The starting design is a 65-residue minibinder that lays two helices across a mostly helical face of its target, a bacterial DUF309 domain-containing protein.

Target sequence: MKLRSLQLQNMVDDRFYRACEHFDNEEYFEAHEVWEDLWNEAHGARHAFLQCLIQVAVALHHGRNGNWNGARKLCASALGYLEKGREEGKEVDLDRLRDHVLELELSIQKLMTGEPGEISYFKLPRI

Starting binder sequence: SPPPLTPAQEARNARIRAAIAVRRRRYRARLAELRRRGLGSEDDRELARDLEQRLDYLAGIEAEL

Predicted starting complex, target first:
Amino acid sequence: MKLRSLQLQNMVDDRFYRACEHFDNEEYFEAHEVWEDLWNEAHGARHAFLQCLIQVAVALHHGRNGNWNGARKLCASALGYLEKGREEGKEVDLDRLRDHVLELELSIQKLMTGEPGEISYFKLPRI
Amino acid sequence: SPPPLTPAQEARNARIRAAIAVRRRRYRARLAELRRRGLGSEDDRELARDLEQRLDYLAGIEAEL
């Protein structure tokens, strides 16, 4: 039934955007929890897109807490999943996200070399 | 050195530890299932790598609490 299908789609959209709000409020563990639930239900490129978002959230969590090597590794991994998930990640401007993740990775690398600086935080670039 | 945790921060950390414990159990069970099947397909191997990565960052989060 089309009405029931629209109701189910609205429930998925609500969870996705609640995680976006968690992310934008720097509540990265909470964002990851919600996106993970969606990830468990997803396949193919949608699965890869959600994996990218989860890894970005955890990278920012680790960067904030000083686990810079872990954060850098997750940035690199997330960029791979971003490309795998490109066709099914229409809620997010993935080109802007890629640029943000690259800037995040560079800010972490500077901190790892002892340069003064800050983690390059960002809000999720939504469409 | 960082200041002592507030009661609200301690409560949040306790909730996170509990959520990590549930997820760690789920991921370990799913990973064991995939390994029992032999990891024959690329999809199975990719999912296993994803699950291992999730276990790794959950351990990192817990260690930082």

On binder helix 1, Ile16, Ala19 and Ile20 gather around target Phe29, while Arg12, Arg15 and Arg23 form salt bridges along the target's acidic stretch of Glu30, Glu33 and Glu36. Helix 2 runs from target Lys84 and Trp39, past Val58, to His61 and Asn65. All structures and binding outcomes here are predictions, with no experimental measurements behind them.

What does Y57S, in helix 2, do to the starting design?

Predicted binding is far stronger, and the change is kept. Tyr57 rested against target His32 and Val58, whereas serine only grazes Val58, His62 and Leu74. The direct contacts do not explain the gain. Removing the bulky ring may let the helices settle differently, as binder Tyr27 now reaches target Trp39 and binder Asp50 reaches target His47, though other contacts are lost.

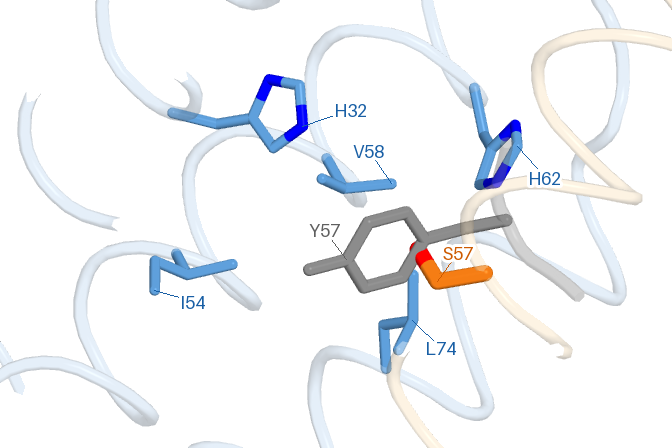
Y57S beside target His32, Val58, His62 and Leu74, with the old side chain gray, the new one orange and target residues blue. Each close-up shows one of several predicted models, with close polar atoms joined by dashes; some don't hold up in repeat predictions, and the text doesn't count them.

How does E64S, near the end of helix 2, compare with the best design so far?

It scores below that design. Glu64 hydrogen-bonds to target His62, Asn65 and the loop residue Asn67. Serine instead bonds to His61 and touches Asn65, and is probably too short to span the same polar patch.

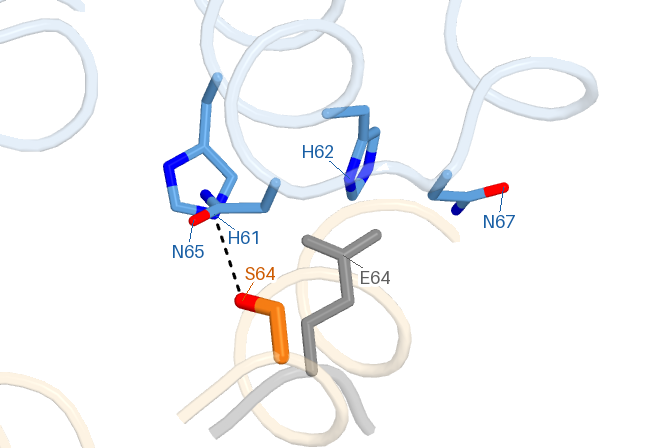
E64S with target His61, His62, Asn65 and Asn67.

What happens when I61Y puts an aromatic ring on helix 2?

Predicted binding is much weaker. Ile61 sits against target Phe29, Val58 and His61. Tyrosine keeps these partners and adds His32, but binder Tyr27, Arg30 and Asp50 lose contacts with target Trp39, Asn40 and His47, respectively. The larger ring may shift the rest of the binder.

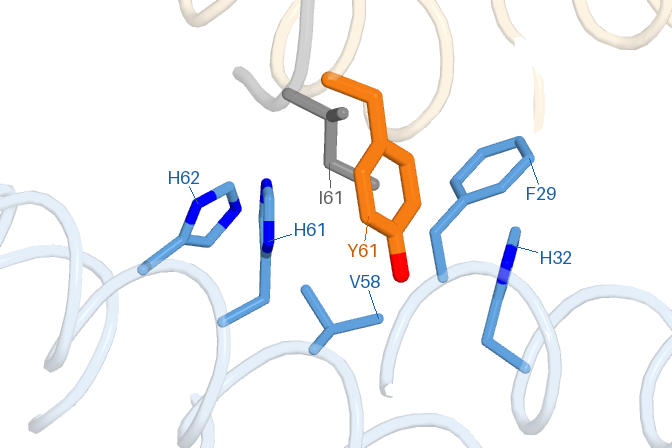
I61Y among target Phe29, His32, Val58 and His61.

How does A19L, in helix 1, fare?

This candidate scores below the best design so far. Leucine retains alanine's contact with target Phe29 and extends to Glu33. However, the salt bridges from binder Arg15 to target Glu30 and from binder Arg23 to target Glu33 disappear, suggesting that added bulk disturbs the neighboring arginines.

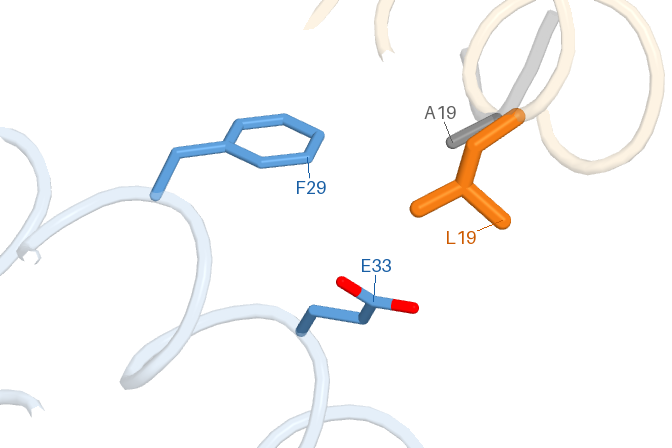
A19L next to target Phe29 and Glu33.

And what of A19K, which puts a positive charge there?

Predicted binding is again weaker. Lysine forms a salt bridge with target Glu33 but leaves Phe29, and binder Arg15 again loses target Glu30. Both substitutions point to a site better suited to a small residue.

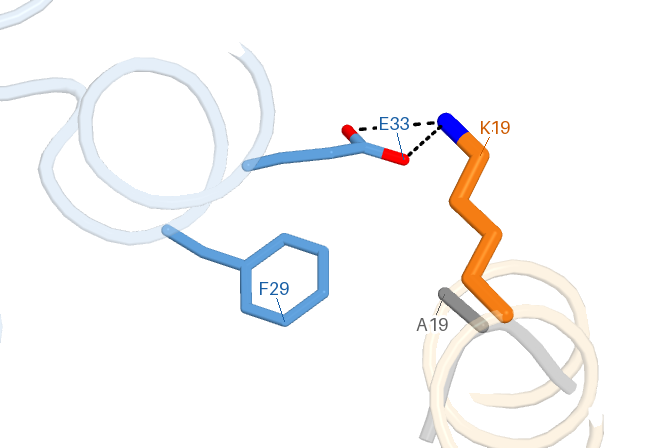
A19K next to target Phe29 and Glu33.

What follows from E64D, which shortens the acid by one carbon?

The candidate falls far below the best design so far. Aspartate keeps the hydrogen bond to target His62 but loses those to Asn65 and Asn67. Elsewhere, binder Tyr27 leaves target Trp39, and binder Arg12 approaches the like-charged target Arg64. Negative charge alone appears insufficient.

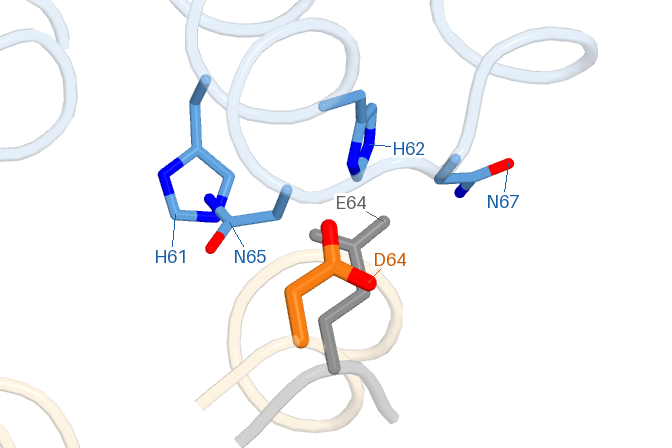
E64D with target His61, His62, Asn65 and Asn67.

How does the nonpolar change E64L compare?

Predicted binding is far weaker. This candidate cannot be placed reliably on the target, so its contacts are unknown. Leucine's side chain can make none of glutamate's hydrogen bonds, which is a plausible cause.

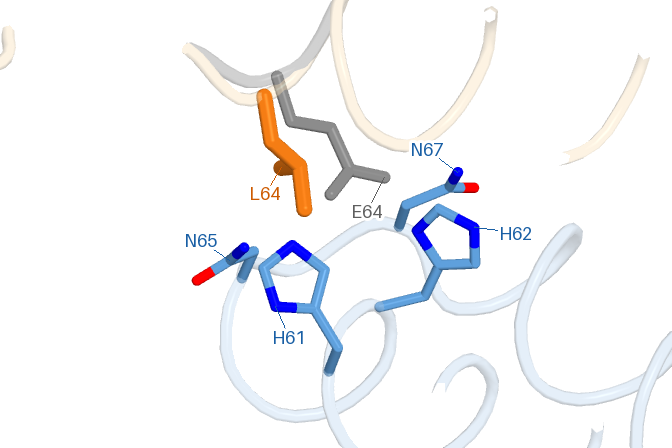
E64L laid onto the earlier design's pose, near target His61, His62, Asn65 and Asn67.

What is the effect of R15N, in helix 1?

It scores below the best design so far, which still carries only Y57S. Arg15 forms a salt bridge with target Glu30, while the shorter, neutral asparagine finds no lasting partner. Losing reach and charge beside an acidic surface probably accounts for the drop.

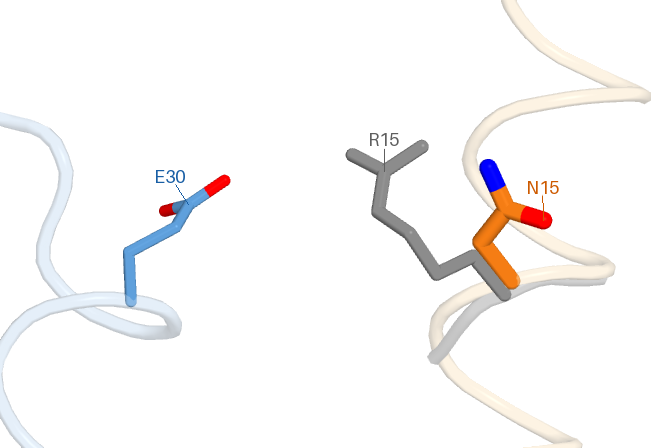
R15N and target Glu30.

Where does D50P, a proline within helix 2, leave the design?

Predicted binding is stronger, so the best design so far becomes Y57S/D50P. Asp50 lay against target His47, Gln51 and Tyr81 and hydrogen-bonded to Tyr81, but proline keeps only His47. Elsewhere, binder Arg23 gains packing against target Glu36, and binder Glu64 against target Asn65. Proline often strains a helix, so the gain is hard to explain, though removing a partly buried charge may help.

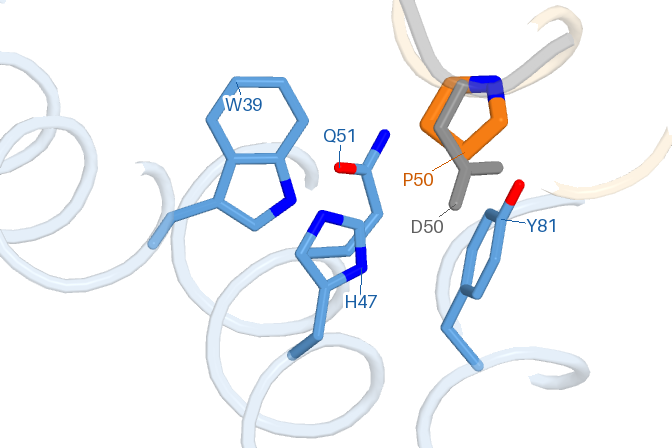
D50P among target Trp39, His47, Gln51 and Tyr81.

What does reversing a charge on helix 2 with R54E do?

Predicted binding is essentially unchanged, and the change is not kept. Arg54 forms a salt bridge with target Glu36 and leans on the target's Trp39 and Ile54. Glutamate loses these and sits near Glu36's like charge, but preserves a hydrogen bond to target His32. A new salt bridge from binder Arg23 to target Asp37 may compensate.

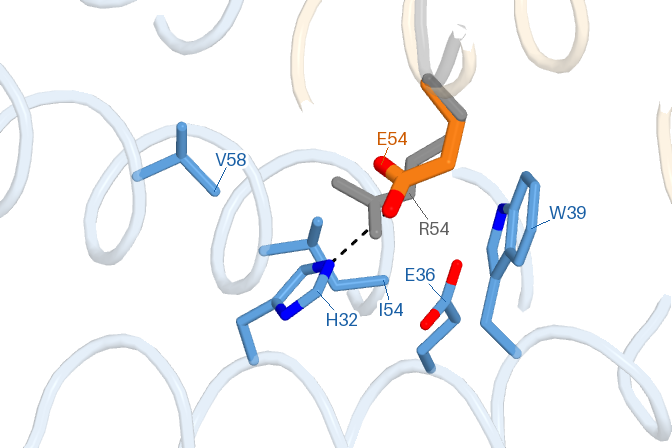
R54E with target His32, Glu36, Trp39 and Ile54.

How does helix 1 respond to R15Y?

The candidate scores below the best design so far. Tyrosine hydrogen-bonds to target Glu33, while binder Gln53 loses its bond to target Gln55. Arg15 has no persistent partner in the model being compared, so direct contacts explain little, but its general attraction to the acidic stretch may matter.

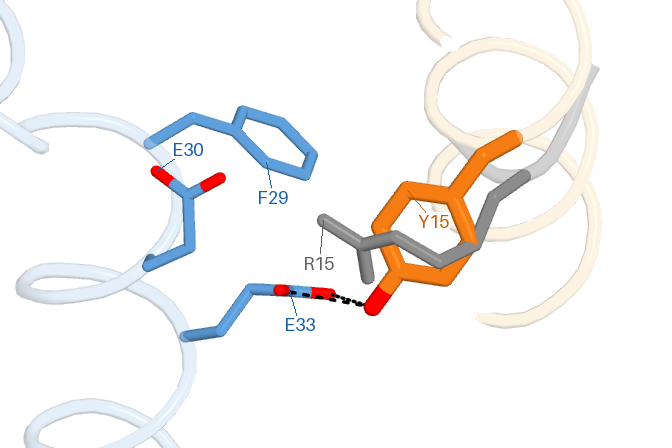
R15Y beside target Phe29, Glu30 and Glu33.

What comes of R54N, which swaps arginine for a short amide?

It scores above the best design so far and is carried forward, giving Y57S/D50P/R54N. Asparagine trades arginine's contacts with target His32, Glu36, Trp39 and Ile54 for a hydrogen bond to Gln51. Binder Pro50 now meets target Trp39, and binder Arg23 gains target Asp37 and the backbone of Glu33. A smaller residue may ease the fit, with asparagine avoiding the repulsion that glutamate brings.

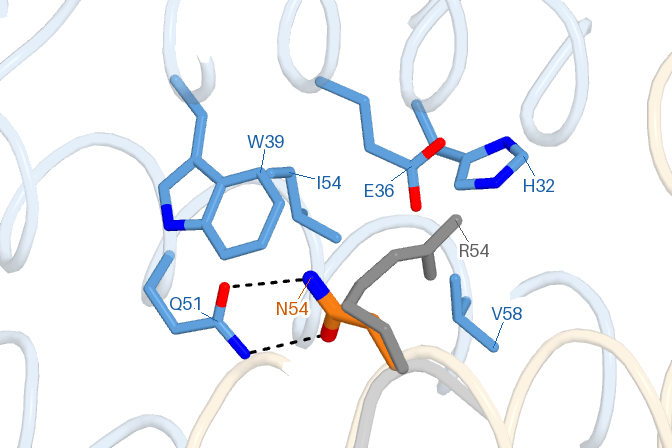
R54N with target His32, Glu36, Trp39, Gln51 and Ile54.

How does E46D, early in helix 2, turn out?

The two designs score about level, so Glu46 stays. Glutamate only brushes target Lys84, whereas aspartate forms a salt bridge with it. Binder Arg23 meanwhile loses its bond to the backbone of target Glu33, perhaps offsetting the gain.

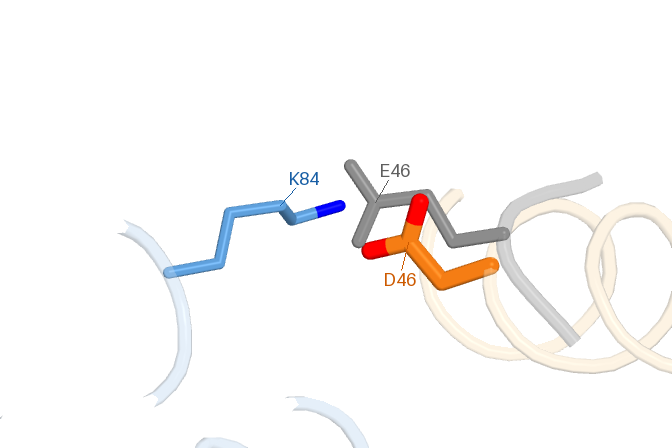
E46D and target Lys84.

What results when R30G removes a side chain from helix 1?

Predicted binding hardly moves, and the change is set aside. Arg30 makes only glancing contact with target Asn40 and glycine has no stable contact, consistent with a peripheral position.

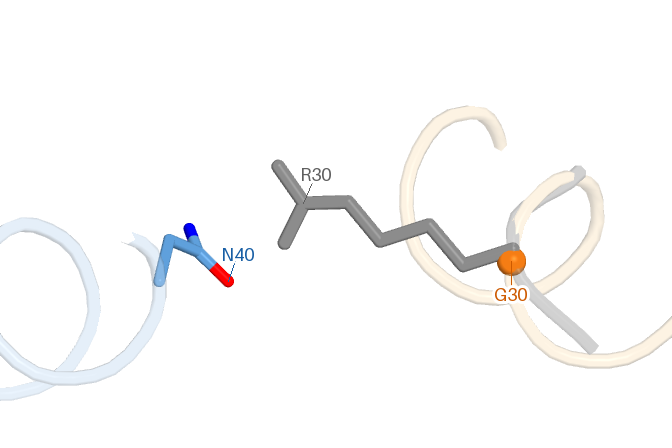
R30G and target Asn40.

What does the charge reversal E64R bring?

This candidate roughly matches the best design so far, which retains Glu64. Arginine gives up glutamate's hydrogen-bond network, but bonds to the backbone of target Asn65 and lies against Asn67. Set beside serine, aspartate and leucine, which were tried on an earlier design, it suggests that length and polarity together matter more than the sign of the charge.

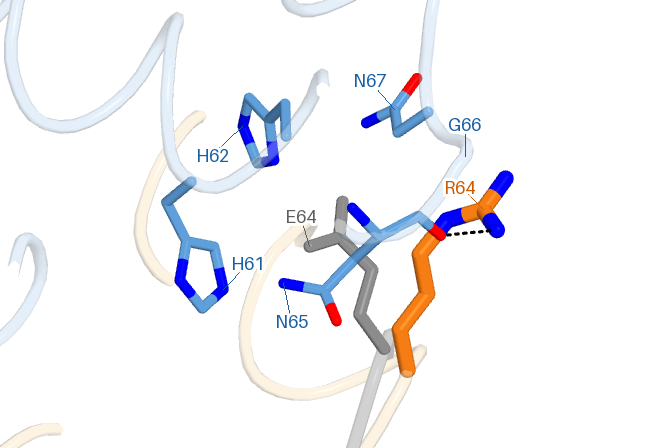
E64R with target His62, Asn65, Gly66 and Asn67.

Where does R26Q, in helix 1, stand?

Predicted binding stays about the same, and Arg26 remains. Arginine skims target Asp37 and Asn40, and glutamine skims only Asn40, so neither seems to contribute much.

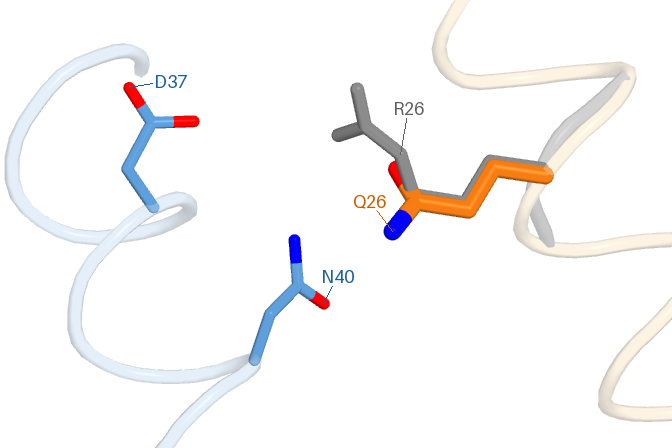
R26Q near target Asp37 and Asn40.

The best design overall is Y57S/D50P/R54N, with a confidently modelled interface and far stronger predicted binding than the starting design.

Final binder sequence: SPPPLTPAQEARNARIRAAIAVRRRRYRARLAELRRRGLGSEDDRELARPLEQNLDSLAGIEAEL

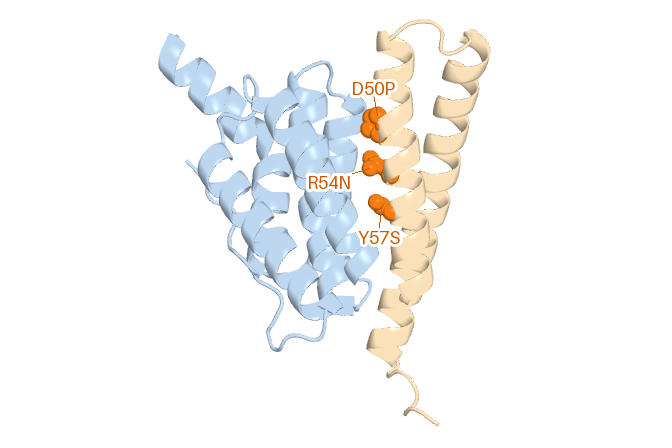
The whole final complex, with the target pale blue, the binder pale orange and the side chains of Y57S/D50P/R54N as orange spheres.

Against this target, the predictions favor a compact nonpolar cluster of binder Ile16, Ala19, Ile20 and Ile61 around target Phe29. Beside it, binder Arg12, Arg15 and Arg23 meet the target's Glu30, Glu33, Glu36 and Asp37, and binder Tyr27 engages target Glu36 and Trp39. On helix 2, they favor small, uncharged residues at 50, 54 and 57, with Gln53 hydrogen-bonding to target Gln55, Ser77 and Tyr81, and a long polar side chain at 64 reaching target Asn65 and Asn67. Binder positions 26, 30 and 46 tolerate the changes tried. The predictions argue against adding bulk at 19 or 61, giving up arginine at 15, and placing a short or nonpolar residue at 64.